Interviewer: The target is a BolA-like protein from flowering plants (Mesangiospermae): MGVTKEQVESSLNSKLNPSHLEVTDISGGCGSSFAVEIVSEQFEGKKLLERHRMVNAALEEEMKEIHALSVKKAVTPEQWKKQQESNQSNPAA

The starting binder is a nanobody of 118 residues: QVQLVEYGGGSVQAGGYLRLSCVASGSTSSIDLMGWYRQAPGKERELVASILSHGSTLYADSVKGRFTISRDNAKNTVYLQMNSLKPEDTAVYYCAAAGSGTTSLDYWGQGTQVTVSS

Here is the predicted structure of the unmutated complex.
Amino acid sequence: MGVTKEQVESSLNSKLNPSHLEVTDISGGCGSSFAVEIVSEQFEGKKLLERHRMVNAALEEEMKEIHALSVKKAVTPEQWKKQQESNQSNPAA
Amino acid sequence: QVQLVEYGGGSVQAGGYLRLSCVASGSTSSIDLMGWYRQAPGKERELVASILSHGSTLYADSVKGRFTISRDNAKNTVYLQMNSLKPEDTAVYYCAAAGSGTTSLDYWGQGTQVTVSS
Repeated sequence: MGVTKEQVESSLNSKLNPSHLEVTDISGGCGSSFAVEIVSEQFEGKKLLERHRMVNAALEEEMKEIHALSVKKAVTPEQWKKQQESNQSNPAA
Repeated sequence: QVQLVEYGGGSVQAGGYLRLSCVASGSTSSIDLMGWYRQAPGKERELVASILSHGSTLYADSVKGRFTISRDNAKNTVYLQMNSLKPEDTAVYYCAAAGSGTTSLDYWGQGTQVTVSS
């Protein structure tokens, strides 16, 4: 028995205060593998590697029970807005 | 000290695949993060993928869905499976590593060339 999607969401909301958060159980509902897209002002000034560590630190307790975590996106609100504008203008690169 | 050596680079046609490996030797018990970076001619070095010792992964947007990073902690080896290769993936690929609690990449390999022809 793994961790619930809601537990992962709760920890990320509490620790990183995201403006957008999407958590997907990619283990078919078993709670052992998750994918995360997260938008947070706390990523401002942080390179992608540090953001990877920040997300994992926020989920330190959950990672004891989770088999795999995929950080699909970790961006600032400004980066998220620019990505949305680019998708409207150039949906394929 | 830690030494990193990359293997598996080469030339392929677009749509092809390559599998890179990076073997770490030396004082490897302090390493918790390994990753792949790449540098194309005239461009800055960029992160491609990173993996922590407990299996957490992160990918650059440009490679998501095509590249897979994996790790064999017993062999101190990290892999990058590169599928659906595009000419824009052409670059020198570097293995890099960092110890726990740091975002500084203390160790770098010499790099391996990947060339994707259209």

Where do they meet?

Designer: The site combines a helical face of the target, including L48, L49, H52, R53 and N56, with the strand from A68 to V71. The binder's CDR2 pairs with that strand and reaches target H52 and N56, while CDR1 and CDR3 gather around target L49 and R53. Numbering is sequential along each chain and follows no antibody scheme. All the structures and outcomes here are computed rather than measured.

Interviewer: What does S50D do in the binder's CDR2?

Designer: S50 hydrogen-bonds to target H52. Aspartate is expected to hurt, so the starting design remains the parent sequence, the one each step builds on until something improves on it. No reliable bound arrangement emerges, possibly because a charge is costly to bury here.

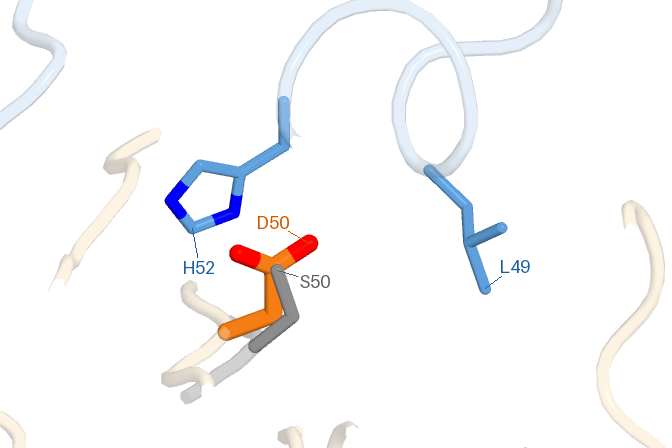
S50D is shown with target L49 and H52, with the old side chain gray, the new one orange and target residues blue. Throughout, dashed lines are the polar contacts of just the one model drawn; the text goes by what most predictions agree on, which may be fewer bonds.

Interviewer: And S50L, at the same position?

Designer: This removes the hydroxyl that serine offers target H52, and predicted binding is weaker. The binder again cannot be placed with confidence. With both a charged and a greasy replacement faring poorly, the position probably suits something small and polar.

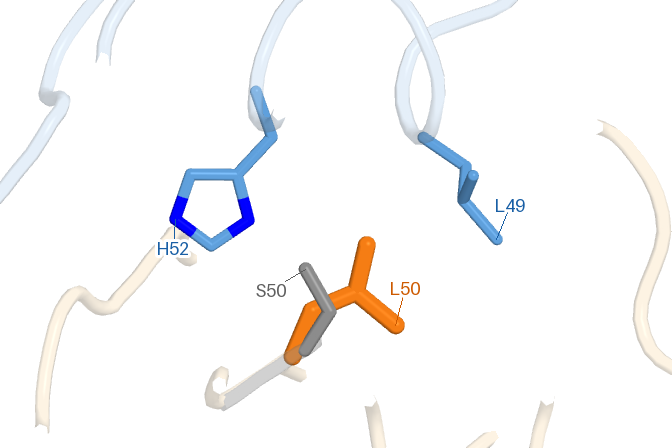
S50L is shown beside target L49 and H52.

Interviewer: What about T102S/L105F in CDR3?

Designer: The backbone of binder T102 hydrogen-bonds to target R53, and L105 rests against target L49. Together the substitutions weaken predicted binding. The complex is too uncertain to interpret; phenylalanine may be too bulky, but its effect cannot be separated from serine's.

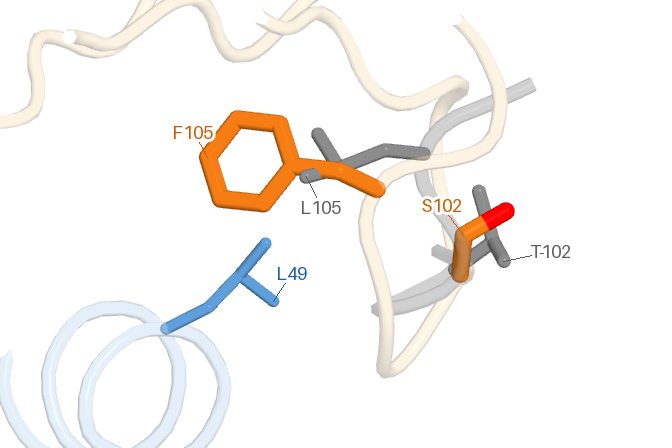
T102S/L105F is shown with target L49.

Interviewer: How does A98E/T103M fare in that loop?

Designer: Binder A98 grazes target R53, while T103 lies against target E50. The pair is expected to hurt. Glutamate near arginine might suggest a salt bridge, but there is no dependable pose to support one or to show which substitution is responsible.

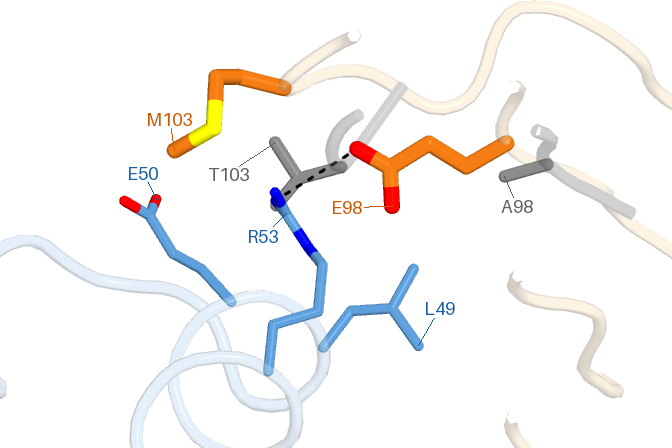
A98E/T103M is shown with target L49, E50 and R53.

Interviewer: Back in CDR2, what happens with T57Y?

Designer: Binder T57 pairs with target L69 and V71 through backbone hydrogen bonds. Predicted binding is much stronger with tyrosine, and T57Y enters the parent sequence. The backbone bonds persist, and the residue now also packs against target L69 and S70. The broad ring probably reinforces the pairing by covering strand surface that threonine cannot reach.

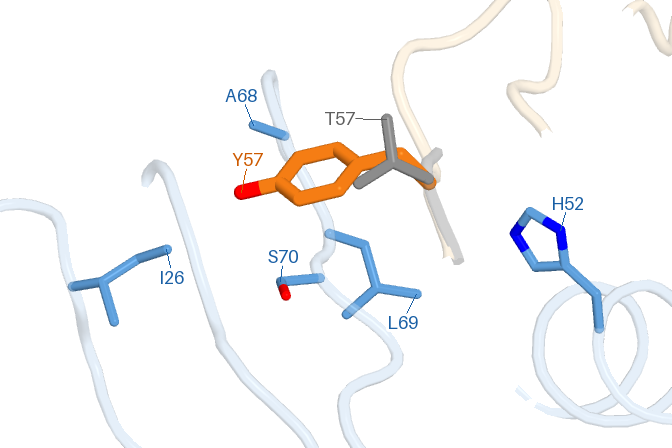
T57Y is shown with target I26, H52, A68, L69 and S70.

Interviewer: What does I51R/S56A do to that parent sequence?

Designer: In CDR2, I51 only brushes target H52, whereas S56 hydrogen-bonds to target H52 and N56 and contacts L69. This step is expected to hurt badly, and it yields no trustworthy pose. Losing serine's hydroxyl, introducing a long charged side chain, or both could explain that.

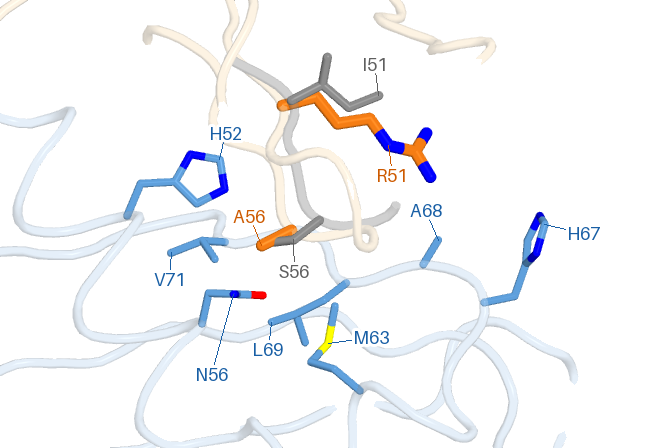
I51R/S56A is shown with target residues including H52, N56 and L69.

Interviewer: And Y57Q?

Designer: Binder Y57 holds the backbone pairing with target L69 and V71 and lies over L69 and S70. With glutamine, predicted binding is far weaker. The binder's placement becomes uncertain, which suggests that a flexible amide is a poor substitute for a flat aromatic surface.

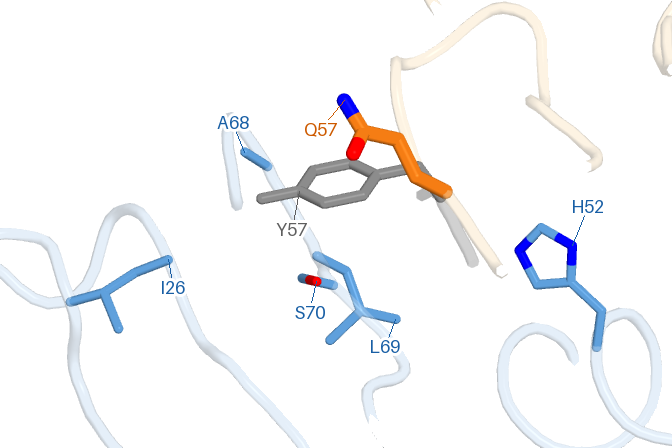
Y57Q is shown with target residues including A68, L69 and S70.

Interviewer: What does D32L do in CDR1?

Designer: Binder D32 forms a salt bridge with target R53. Replacing it is expected to hurt. Leucine finds no consistent contact with the target, so the binder apparently gives up a charge pair and receives no packing in exchange.

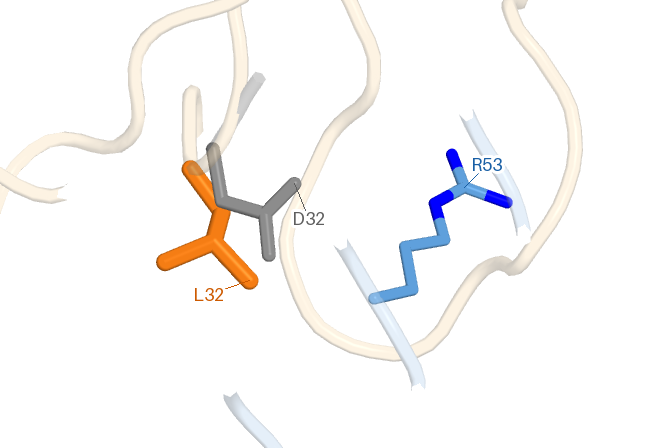
D32L is shown beside target R53.

Interviewer: How about H54F in CDR2?

Designer: In this parent sequence, binder H54 only skims target M63, I66 and H67. Predicted binding comes out weaker. Phenylalanine makes just glancing contact with target M63 and H67, so it may sacrifice histidine's polarity without burying enough surface to compensate.

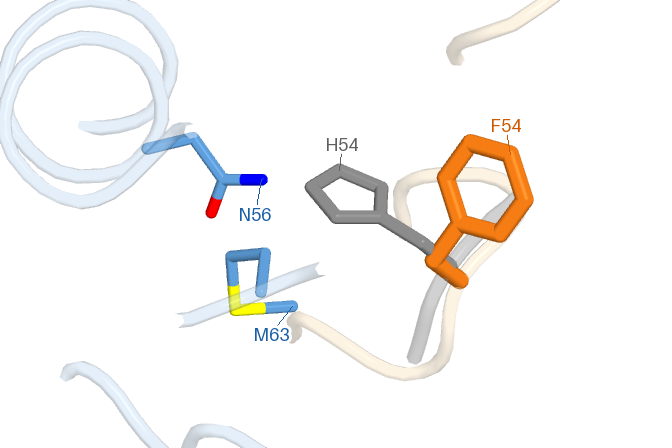
H54F is shown with target N56 and M63.

Interviewer: What comes of Y57T/L105V?

Designer: Binder Y57 pairs with the target strand and covers L69 and S70, while binder L105 leans on target L49. The combination is expected to hurt. Threonine keeps the backbone bonds but loses the packing, valine hardly reaches target L49, and a backbone hydrogen bond between binder G55 and target L69 disappears. Either smaller side chain could contribute to the decline.

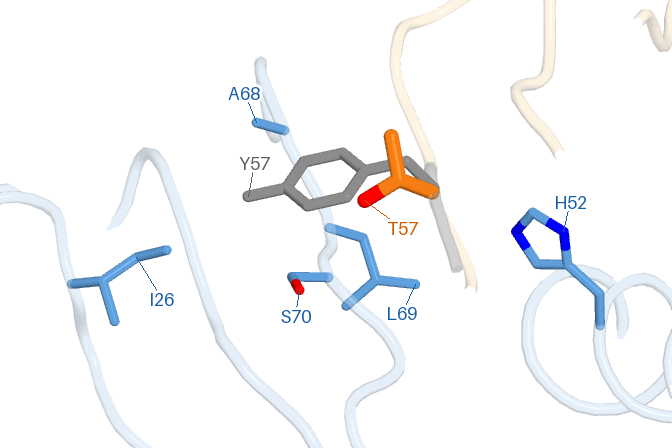
Y57T is shown with target I26, H52, A68, L69 and S70.

Interviewer: And H54N/L105I?

Designer: Binder H54 has only marginal contact with target M63, I66 and H67, and L105 sits against target L49. Predicted binding is stronger, so both substitutions join the parent sequence. Asparagine hydrogen-bonds to target N56 and packs against M63, while isoleucine touches target L49 only lightly. The new hydrogen bond is a plausible contributor, but neither substitution appears alone, so the credit belongs to the pair.

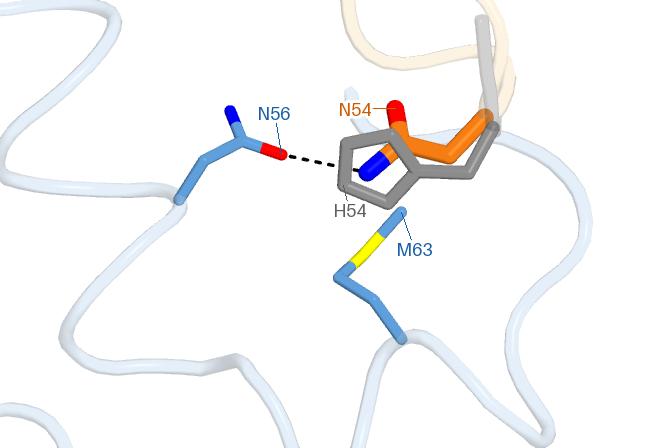
H54N is shown with target N56 and M63.

Interviewer: What does L52F do in CDR2?

Designer: Binder L52 rests on target N56. Phenylalanine is expected to help, and it is carried forward. Its ring spans target H52, R53 and N56, and binder framework residue L47 gains contact with target L49. Meanwhile, target R53 loses its salt bridge with binder D32 and its packing with binder L33. Aromatic rings pack well against histidine and arginine, and the wider coverage of the helix seems to outweigh those losses.

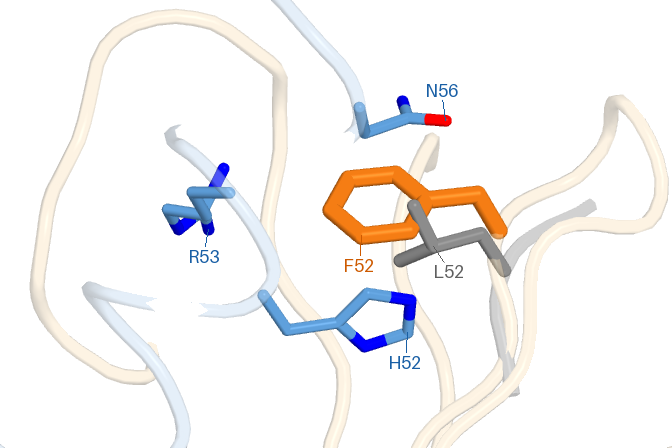
L52F is shown with target H52, R53 and N56.

Interviewer: What about F52Y?

Designer: Binder F52 lies across target H52, R53 and N56. Predicted binding is essentially unchanged with tyrosine, and the parent sequence keeps phenylalanine. Tyrosine meets the same residues, suggesting that the ring does the work and the hydroxyl adds little.

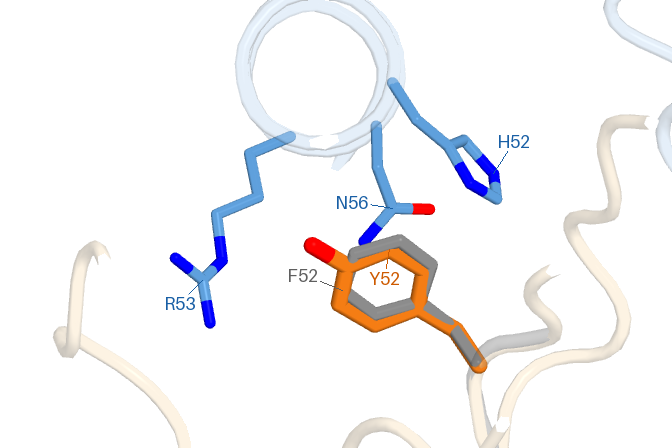
F52Y is shown with target H52, R53 and N56.

Interviewer: And Y59S, further along CDR2?

Designer: Binder Y59 just grazes target L48. The substitution is expected to make little difference and is not retained. Serine has no lasting contact with the target, so this position probably contributes little to the interface.

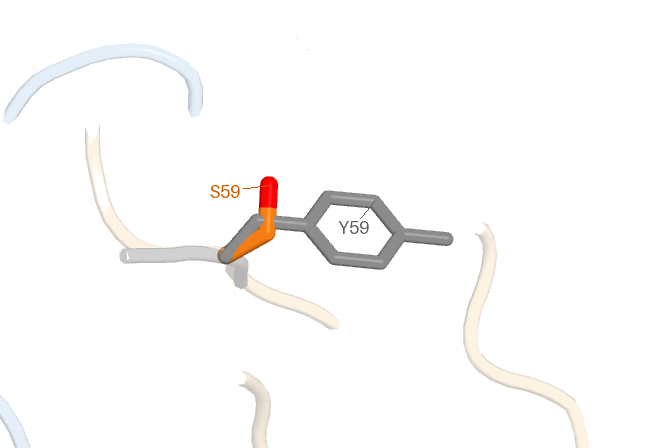
Y59S is shown with no target residue close enough to be drawn.

Interviewer: What happens next door with L58F?

Designer: Binder L58 nestles among target L48, H52 and V71. Predicted binding becomes much weaker. No convincing complex is available to show why, but leucine sits where the target's helix and strand meet, and a larger, rigid ring may not fit there.

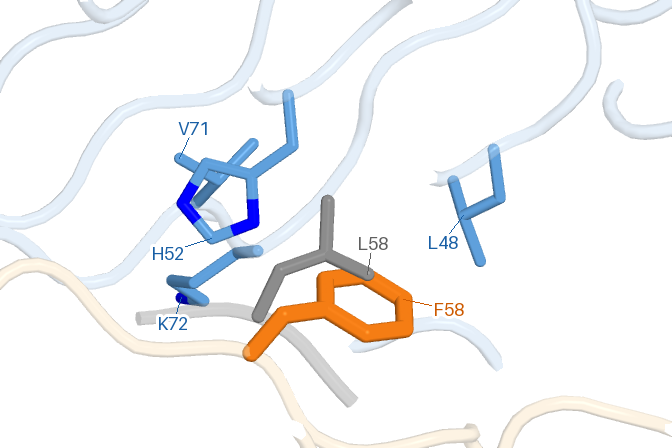
L58F is shown with target L48, H52, V71 and K72.

Interviewer: What does Y57T do by itself in the current parent sequence?

Designer: Binder Y57 still bonds to the backbone of target L69 and V71 and packs against L69 and S70. Restoring threonine is expected to hurt a great deal. Its own backbone bonds survive, but the packing goes, as does the bond from binder G55 to target L69. Since only one residue changes, this suggests that tyrosine also helps seat the neighboring part of CDR2 against the strand.

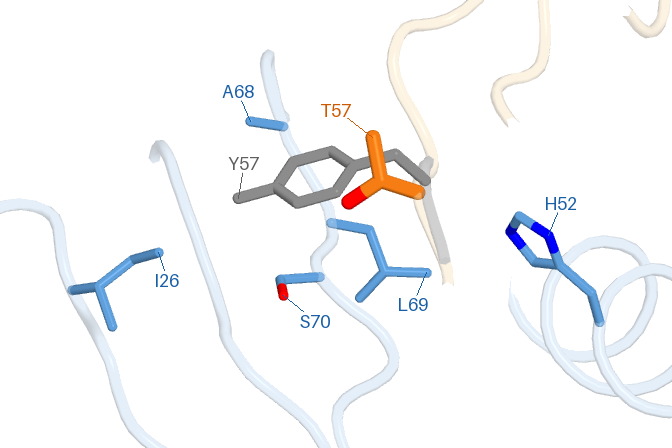
Y57T is shown with target residues including A68, L69 and S70.

Interviewer: And Y57L/L58V?

Designer: Binder Y57 lies along target L69 to V71, and L58 contacts target L48, H52 and V71. Predicted binding is far weaker, and the parent sequence stands. The pose is unresolved. Both replacements are hydrophobic, so shape and reach probably matter beyond greasiness, although the effects of the two cannot be separated.

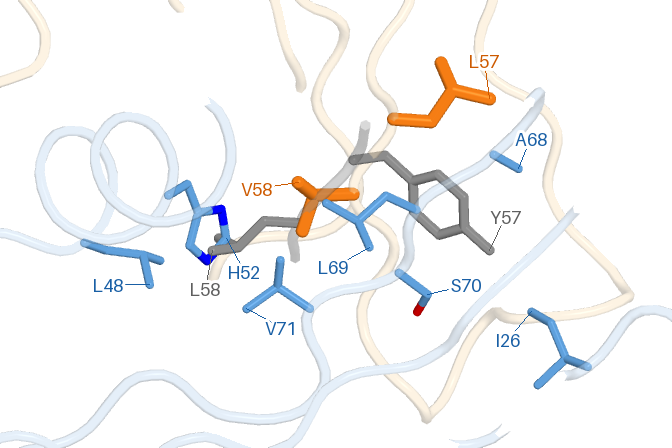
Y57L/L58V is shown with target residues including L48, H52, L69, S70 and V71.

Interviewer: Which design comes out best overall?

Designer: The one carrying L52F/H54N/T57Y/L105I, whose predicted binding is much stronger than the starting design's and whose interface is confidently modelled. Its sequence is: QVQLVEYGGGSVQAGGYLRLSCVASGSTSSIDLMGWYRQAPGKERELVASIFSNGSYLYADSVKGRFTISRDNAKNTVYLQMNSLKPEDTAVYYCAAAGSGTTSIDYWGQGTQVTVSS

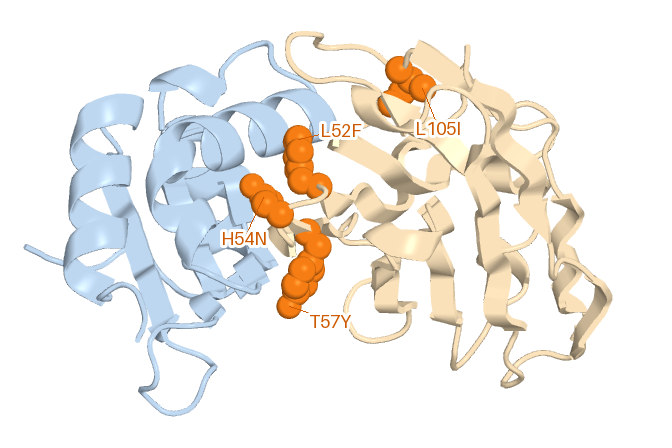
The whole final complex is shown with the target pale blue, the binder pale orange and side chains that differ from the start as orange spheres.

Interviewer: So what does this target want from a binder?

Designer: The predictions favor a CDR2 that pairs with the target's strand while covering the adjacent helix. Binder G55 and Y57 supply the backbone pairing, and tyrosine at 57, lying over target L69 and S70, brings the largest expected gain. At binder position 52 they favor an aromatic ring, phenylalanine or tyrosine, across target H52, R53 and N56. At 58 they favor leucine, fitted among target L48, H52 and V71.

Small polar side chains complete that surface: binder S50 and S56 hydrogen-bond to target H52, and binder N54 and S56 to target N56. The support for N54 comes jointly with I105, which in the final model joins binder L33 and L47 around target L49. The CDR3 backbone at G99 and T102 holds target R53.

The predictions argue against aspartate or leucine at binder position 50, phenylalanine at 54 or 58, and threonine or glutamine at 57. They also prefer aspartate to leucine at 32 while the salt bridge to target R53 is present, though the final model lacks that bridge. Binder position 59 appears more forgiving, at least of serine.